# Pairing strands with a bacterial DapH/DapD/GlmU-related protein

A leucine on one of the target's strands meets a pair of phenylalanines from the binder. The target is a bacterial DapH/DapD/GlmU-related protein, and the starting design is a 94-residue minibinder.

Target sequence: MNHPVVLRTLRPSAEIAIGEDVGISGASICAATSITIGDGTLLGANVSIVDTDFHPIESAARRYSSMPDPSEHDKVTIGPNVFIGTNTIVLKGSSIGEGSVVGAGSVIKGKFPPRSIIAGNPARVIRQFSVGDSTAHEHRVDQVGER

Starting binder sequence: MEVDFIVEEPDVATFIFTFGSDDDDGDEIESVSVTPTPLDDDDDDVDITVQIVRLSPNRFRIIFTVRRRDDDDDDEPVVYLLRINYVRRRRRRQ

Computed backbone of the complex, before any changes:
Amino acid sequence: MNHPVVLRTLRPSAEIAIGEDVGISGASICAATSITIGDGTLLGANVSIVDTDFHPIESAARRYSSMPDPSEHDKVTIGPNVFIGTNTIVLKGSSIGEGSVVGAGSVIKGKFPPRSIIAGNPARVIRQFSVGDSTAHEHRVDQVGER
Amino acid sequence: MEVDFIVEEPDVATFIFTFGSDDDDGDEIESVSVTPTPLDDDDDDVDITVQIVRLSPNRFRIIFTVRRRDDDDDDEPVVYLLRINYVRRRRRRQ
């Protein structure tokens, strides 16, 4: 345990679900609707996961406006066995499929398939892993030392 | 085993945790206990109630209700350290 994870919910109905064997290094997770992190997923240092804009984008008086109403489209879903690199920001409505790797410093908005290398601001799929890469997933787990 | 979180919450917070298991020892969690500790100077102004609901042998929903006794208009979240302890049940082989 390097640092405690900061968990924040902004509404009584909001949920944060954290699967087994999730490793987190000083990340923050802030939910107004629902954020789910699958089993075995690793979050690098200073990762930020949010499922809200906090204030309406279209408001002329943004400083005084209330937080936008929640929507099912706002949910964030991080699949199992995902690695999210340091300083990555995950924005509302995003999903990252199982086994994917997100490069450090990425900004994630949108839905990303499983077993993919994802990077950039805005993030894009760089490559998808082939079926023959199953051994690499086992070695990745050993490199983290959390299982 | 202990797990610590910093939690910022206005009224009700719901977290779902899945606890790992040792394949040789089985995967059931016998009990879970949760200790929230407020981190600001106004500890006497906040009541925190915890409800723990088992969803499966190793998966639990933990619901926190935070009630402020001070009626001022400050909407600042309550910050607390959340310590979660769990006891794993060992299984005998037959």

Binder strand 1 forms backbone hydrogen bonds with target Val5 and Leu7, while strand 2 pairs with target Ile16, Ile18 and Glu20. All structures and outcomes here come from computational predictions of the interface, not from measurements. Each step mutates the current lead, meaning the best design so far, and is compared with it.

## The paired strands and their surroundings

Problem 1. Were the binder to carry V12P in strand 2, how would it fare against the starting design?

Solution. Likely worse. Binder Val12 rests against target Pro12, but the variant cannot be placed reliably. Proline lacks a backbone NH and restricts the chain, which may disturb this strand.

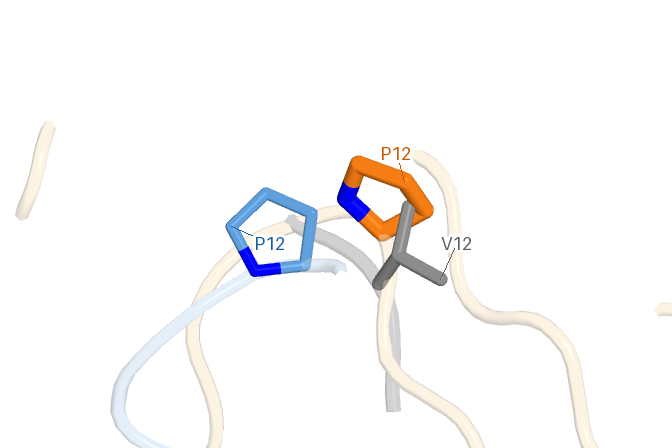
V12P beside target Pro12, with the old side chain gray, the new one orange and the target's residues blue. Only one of the repeated predictions is pictured each time, with dashes for its possible hydrogen bonds; a bond that most other predictions lack is treated as absent in the text.

Problem 2. Should we expect I6Y in strand 1, with A13G in strand 2, to boost binding?

Solution. No, expect a decline. Binder Ile6 lies against target Pro4 and Val6 within the strand pairing, and binder Ala13 grazes target Thr9. The variant's placement is uncertain. A bulky ring or a flexible glycine could each unsettle the sheet.

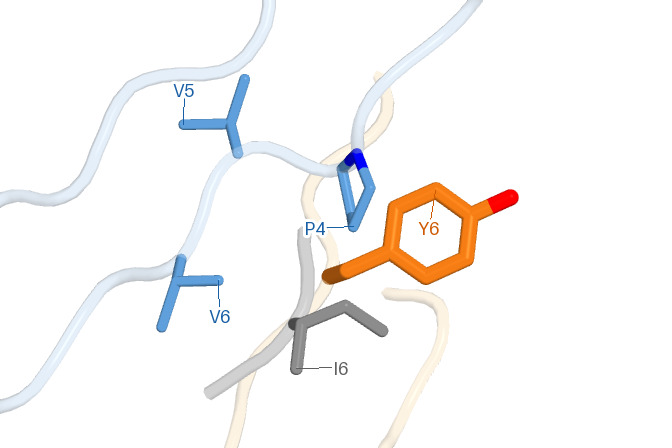
I6Y with target Pro4, Val5 and Val6.

Problem 3. How does E9P in strand 1 look for binding?

Solution. Unremarkable, with predicted binding about unchanged. Binder Glu9 hydrogen-bonds to target Thr9, whereas proline only brushes it. Binder Phe17 meanwhile gains contact with target Leu7. Either that compensates or the hydrogen bond contributes little.

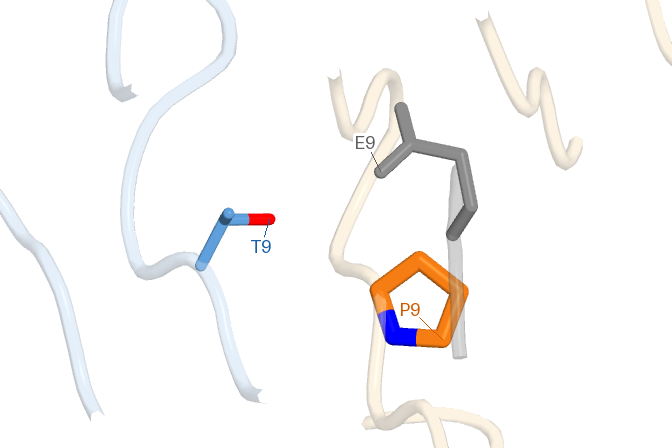
E9P beside target Thr9.

Problem 4. Is the variant with E8N and E9K, both in strand 1, a poorer binder than the current lead?

Solution. No, it is predicted to be about equivalent. Binder Asn8 still leans on target Arg8, but lacks the glutamate's salt bridge to it and backbone bond to target Leu7. Binder Lys9 skims target Thr9 and Leu10. The contacts do not explain why these losses cost so little.

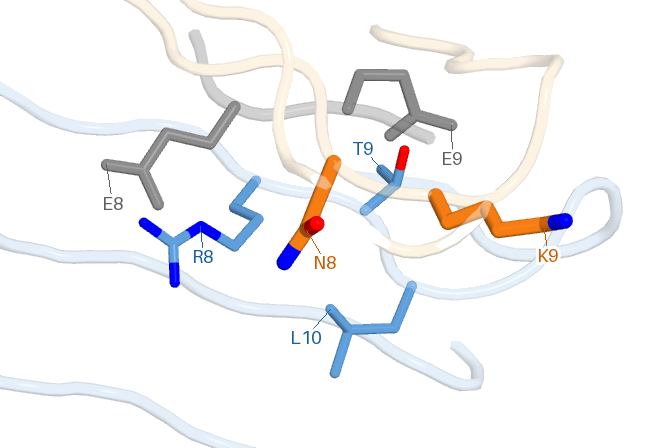
E8N and E9K near target Arg8, Thr9 and Leu10, with the old binder laid onto the new pose.

Problem 5. With E9M in strand 1 and R61L in strand 5, how would the binder fare?

Solution. Likely worse, and its position becomes doubtful. Neither new side chain can reproduce the polar links from binder Glu9 to target Thr9 and binder Arg61 to target Glu15. Since position 9 has tolerated other changes, the lost arginine is the likelier cause, though this step cannot separate them.

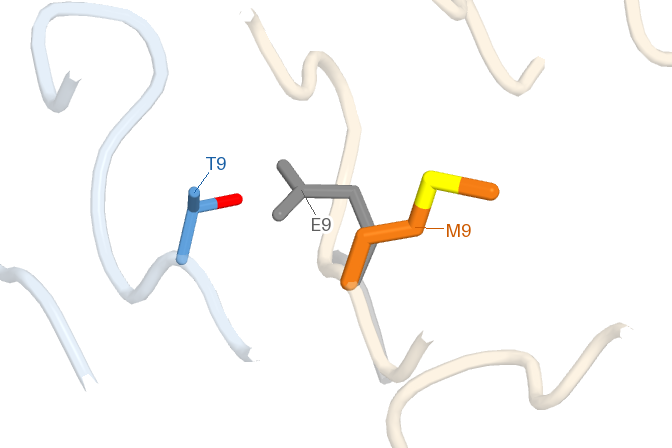
E9M beside target Thr9.

## The loops and the acidic patch

Problem 6. Should we expect the loop mutations G20H and S21N to boost binding?

Solution. Yes, a boost is likely, and this variant becomes the current lead. Binder Gly20 only grazes target Glu20, and binder Ser21 has no consistent partner. Now His20 lies against target Asp21 and hydrogen-bonds to it, while Asn21 brushes target Glu20. Hydrogen-bond donors plausibly suit this acidic loop, although the credit is shared.

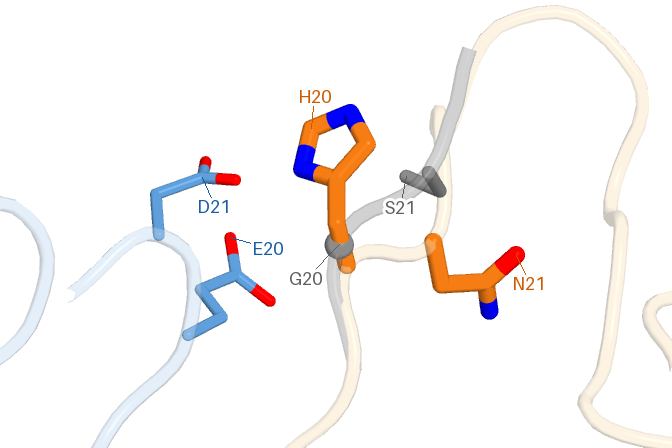
G20H and S21N with target Glu20 and Asp21.

Problem 7. How does P10V, in the loop between strands 1 and 2, look for binding when combined with A13E?

Solution. Poor; predicted binding deteriorates sharply. Binder Pro10 and Ala13 both sit lightly against target Thr9, and the variant has no dependable placement. Such faint contacts explain little. Proline may shape the turn, or position 13 may not accommodate glutamate.

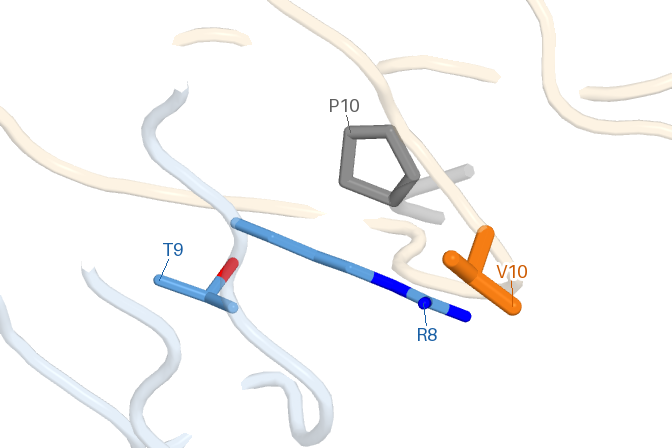
P10V near target Arg8 and Thr9, with the variant laid onto the earlier design's pose.

Problem 8. Is the variant with F5Y in strand 1 and T18K in strand 2 a poorer binder?

Solution. No, it is predicted to be better, and it becomes the current lead. Binder Lys18 keeps threonine's backbone bonds to target Ile18 and Glu20 and adds a salt bridge to target Asp39. Binder Tyr5 contacts target Leu7, where phenylalanine also reached Val5 and Ile18. The new charge pair is an appealing explanation, but neither mutation is tested alone.

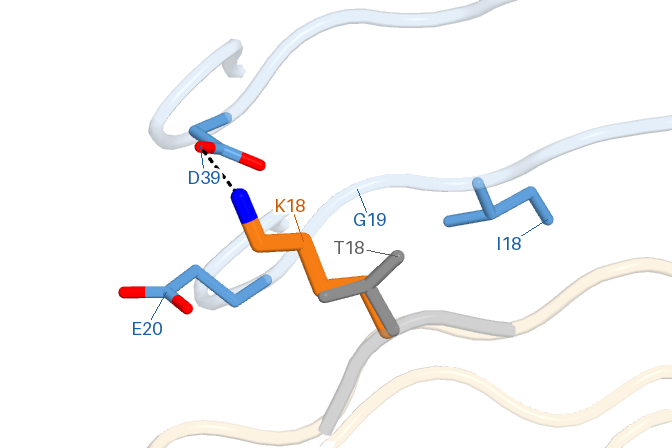
T18K with target Ile18, Gly19, Glu20 and Asp39.

## Side chains along strands 1 and 2

Problem 9. Were the binder to carry I6R in strand 1 and A13Y in strand 2, how would it fare?

Solution. Likely far worse, with no trustworthy bound arrangement. In the current lead, binder Ile6 contacts target Val6 and Arg8, and binder Ala13 contacts target Thr9. An arginine near target Arg8 could be repelled, and tyrosine may crowd the space alanine occupies.

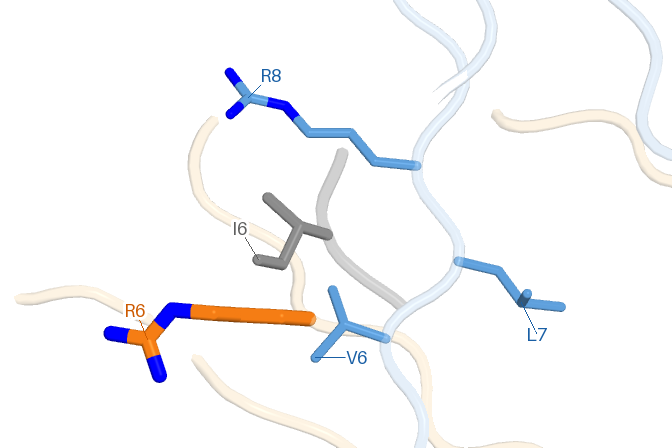
I6R with target Val6, Leu7 and Arg8.

Problem 10. Should we expect Y5L in strand 1 and K18V in strand 2 to boost binding?

Solution. No, expect a steep decline. The binder gives up an aromatic ring against target Leu7 and the charge that pairs with target Asp39. Either loss could matter, and the variant's placement is too uncertain to tell.

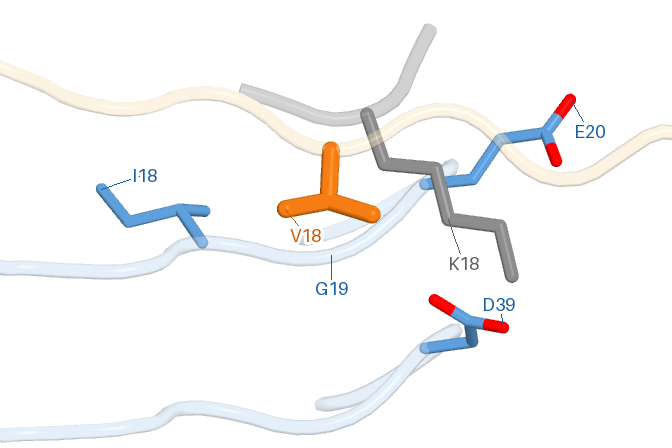
K18V with target Ile18, Gly19, Glu20 and Asp39.

Problem 11. How does I6V in strand 1 look for binding?

Solution. Poor; predicted binding weakens. Binder Val6 keeps the backbone bond to target Leu7, adds one to target Val5, and contacts target Pro4 and Val6, but misses target Arg8, which isoleucine reached. Binder Glu8 and His20 gain contact with target Arg8 and Glu20, respectively. These shifts do not clearly explain the decline, though valine may bury less surface.

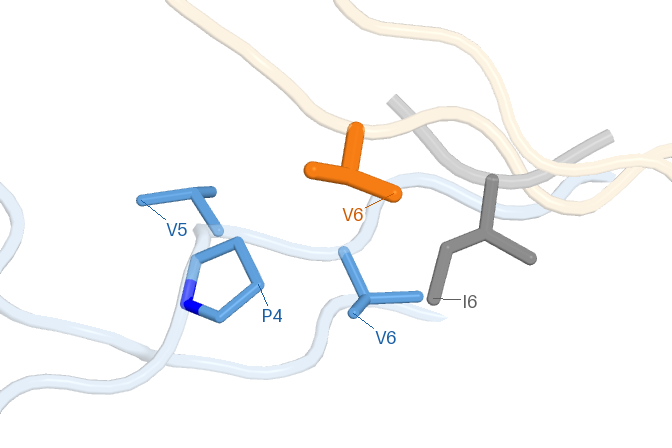
I6V near target Pro4, Val5 and Val6, with the old binder laid onto the new pose.

Problem 12. Is the variant with D4R in strand 1 and K18R in strand 2 a poorer binder?

Solution. Yes, much poorer by prediction, and it cannot be positioned reliably. In the current lead, binder Asp4 touches target Pro4 and makes backbone bonds to target Val5 and Leu7. Binder Arg18 could in principle still pair with target Asp39, so its different shape or the charge reversal at position 4 may be responsible.

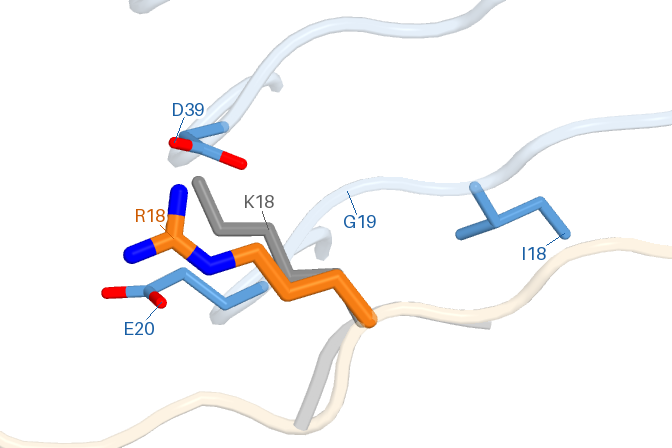
K18R near target Ile18, Gly19, Glu20 and Asp39, with the variant laid onto the earlier design's pose.

Problem 13. Were the binder to carry E9S in strand 1, how would it fare against the current lead?

Solution. Likely better, so the mutation is carried forward. Binder Glu9 by now has no consistent target contact, and serine only brushes target Thr9. However, binder Glu8 gains a backbone bond to target Thr9 and contact with target Arg8, while binder Phe17 reaches target Leu7. Serine may help indirectly, by letting the strand settle closer.

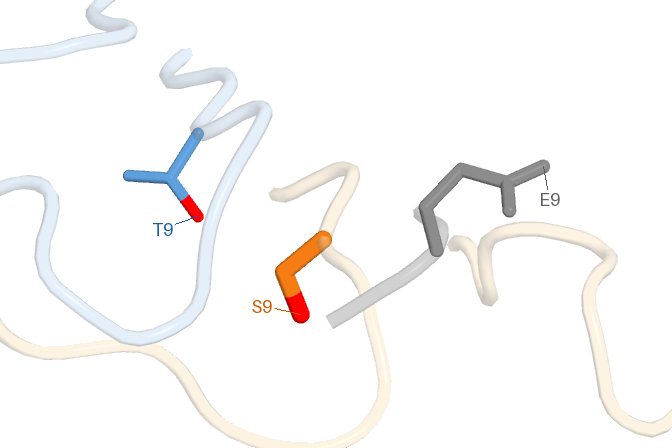
E9S beside target Thr9, with the old binder laid onto the new pose.

## Around the target's Glu15 and Leu7

Problem 14. Should we expect R61I in strand 5 to boost binding?

Solution. No, expect a large decline. Isoleucine cannot replace the salt bridge from binder Arg61 to target Glu15, and the variant's placement becomes unreliable. This single mutation isolates the arginine's importance, probably as a partner for that acid.

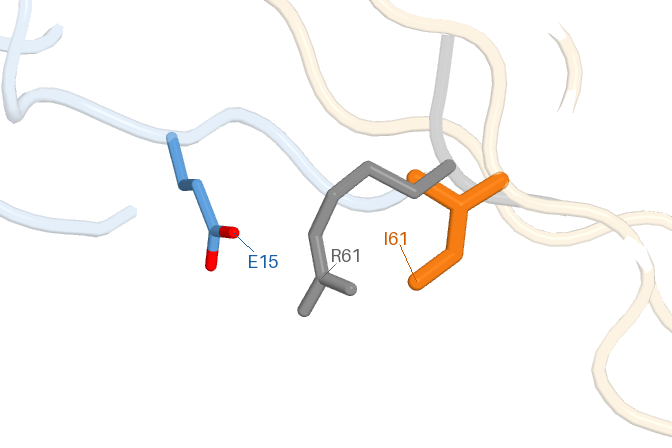
R61I near target Glu15, with the variant laid onto the earlier design's pose.

Problem 15. How does V7F in strand 1 look for binding?

Solution. Very poor; predicted binding falls steeply. Binder Val7 grazes target Leu7, but phenylalanine finds no lasting contact. Binder Tyr5 also loses target Ile18, which it reaches in the current lead, and binder Phe17 loses target Leu7. The larger ring seems to disrupt its neighbors' fit.

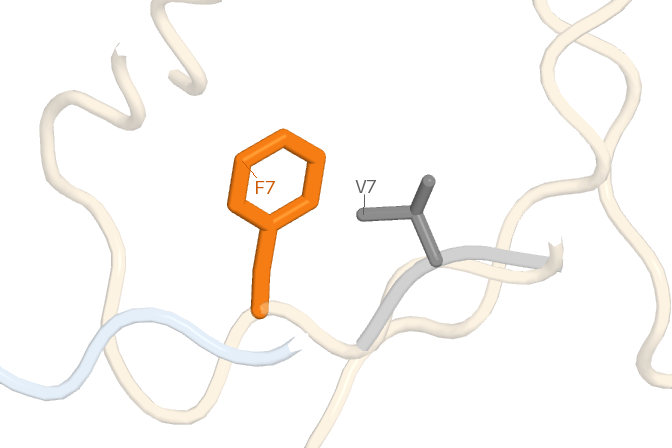
V7F, with the old binder laid onto the new pose and no target residue close enough to draw.

Problem 16. Is the variant with T14E in strand 2 and R61Q in strand 5 a poorer binder?

Solution. Yes, it is predicted to be far poorer. Binder Thr14 lies against target Glu15 and makes a backbone bond to target Ile16. Glutamate instead puts a negative charge near Glu15, while binder Gln61 loses the salt bridge. Attraction apparently gives way to repulsion, despite a new contact between binder Pro10 and target Leu10.

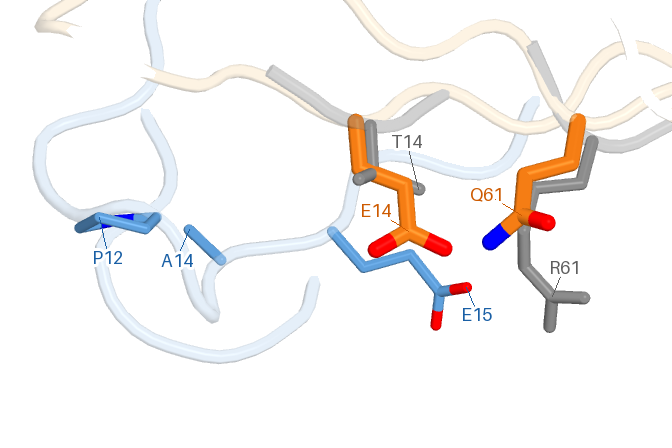
T14E and R61Q with target Pro12, Ala14 and Glu15.

Problem 17. With Y5L in strand 1 and F17Y in strand 2, how would the binder fare?

Solution. Likely far worse. Binder Tyr5 spans target Val5, Leu7 and Ile18, but leucine reaches only Val5. Binder Tyr17 keeps target Ile18 and loses Leu7. Target Thr9 gains a hydrogen bond with binder Val12 but loses its links to binder Glu8 and Phe15. Poorer coverage of the hydrophobic patch is a plausible cause, with either mutation contributing.

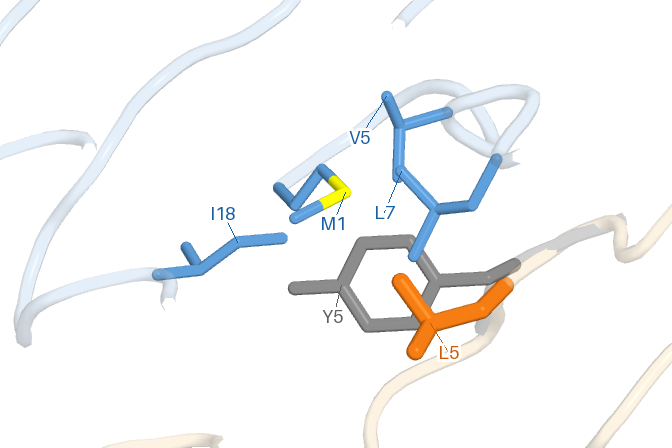
Y5L with target Met1, Val5, Leu7 and Ile18.

Problem 18. Should we expect V7L and E8D, both in strand 1, to boost binding?

Solution. No, expect a large decline. Leucine at binder position 7 grazes target Leu7, as valine does. Binder Asp8 keeps the salt bridge to target Arg8 but loses the backbone bond to target Thr9, although binder Ser9 gains hydrogen bonds there. The contacts hardly explain so large a drop. As with V7F, extra bulk may be unwelcome.

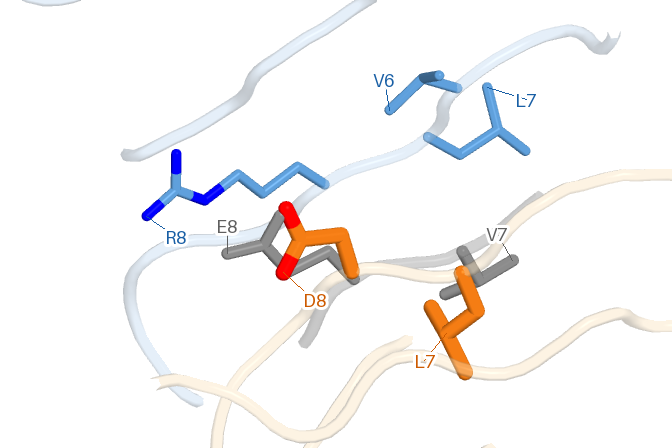
E8D and V7L with target Val6, Leu7 and Arg8.

## What this target wants from a binder

The best design overall comes from step 13 and carries F5Y, E9S, T18K, G20H and S21N. It is predicted to bind far better than the starting design, with a confidently modelled interface.

Final binder sequence: MEVDYIVESPDVATFIFKFHNDDDDGDEIESVSVTPTPLDDDDDDVDITVQIVRLSPNRFRIIFTVRRRDDDDDDEPVVYLLRINYVRRRRRRQ

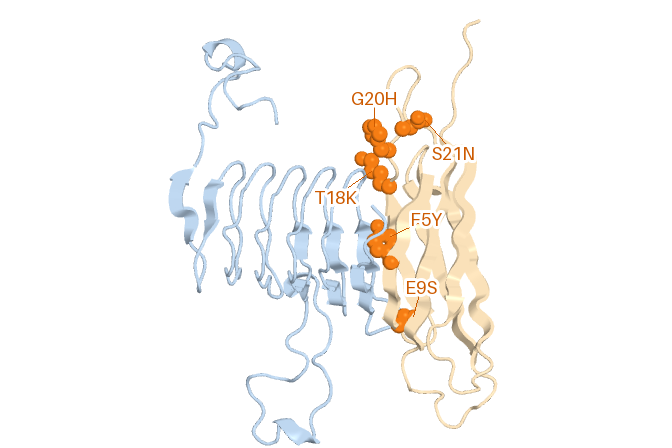
The final complex, with the target pale blue, the binder pale orange and side chains that differ from the start as orange spheres.

The predictions favor two paired strands, with binder Ile6 and Glu8 bonding to the target backbone at Val5, Leu7 and Thr9, and binder Thr14, Ile16 and Lys18 doing so at Ile16, Ile18 and Glu20. Aromatic side chains at binder positions 5, 15 and 17 cover target Leu7 and its hydrophobic neighbors. Among the variants tried, the binder does best with isoleucine at position 6, valine at 7 and 12, and serine at 9.

The predictions also favor positive or hydrogen-bonding partners for the target's acids: binder Arg61 for Glu15, Lys18 for Asp39, and His20 and Asn58 for the Glu20–Asp21 loop. Of these, only Arg61 is tested alone.

They disfavor removing that arginine, enlarging binder position 7, shortening position 6 or putting proline at 12. Paired mutations add more tentative warnings against an acid near target Glu15, leucine at binder position 5, and replacing binder Pro10 or Ala13.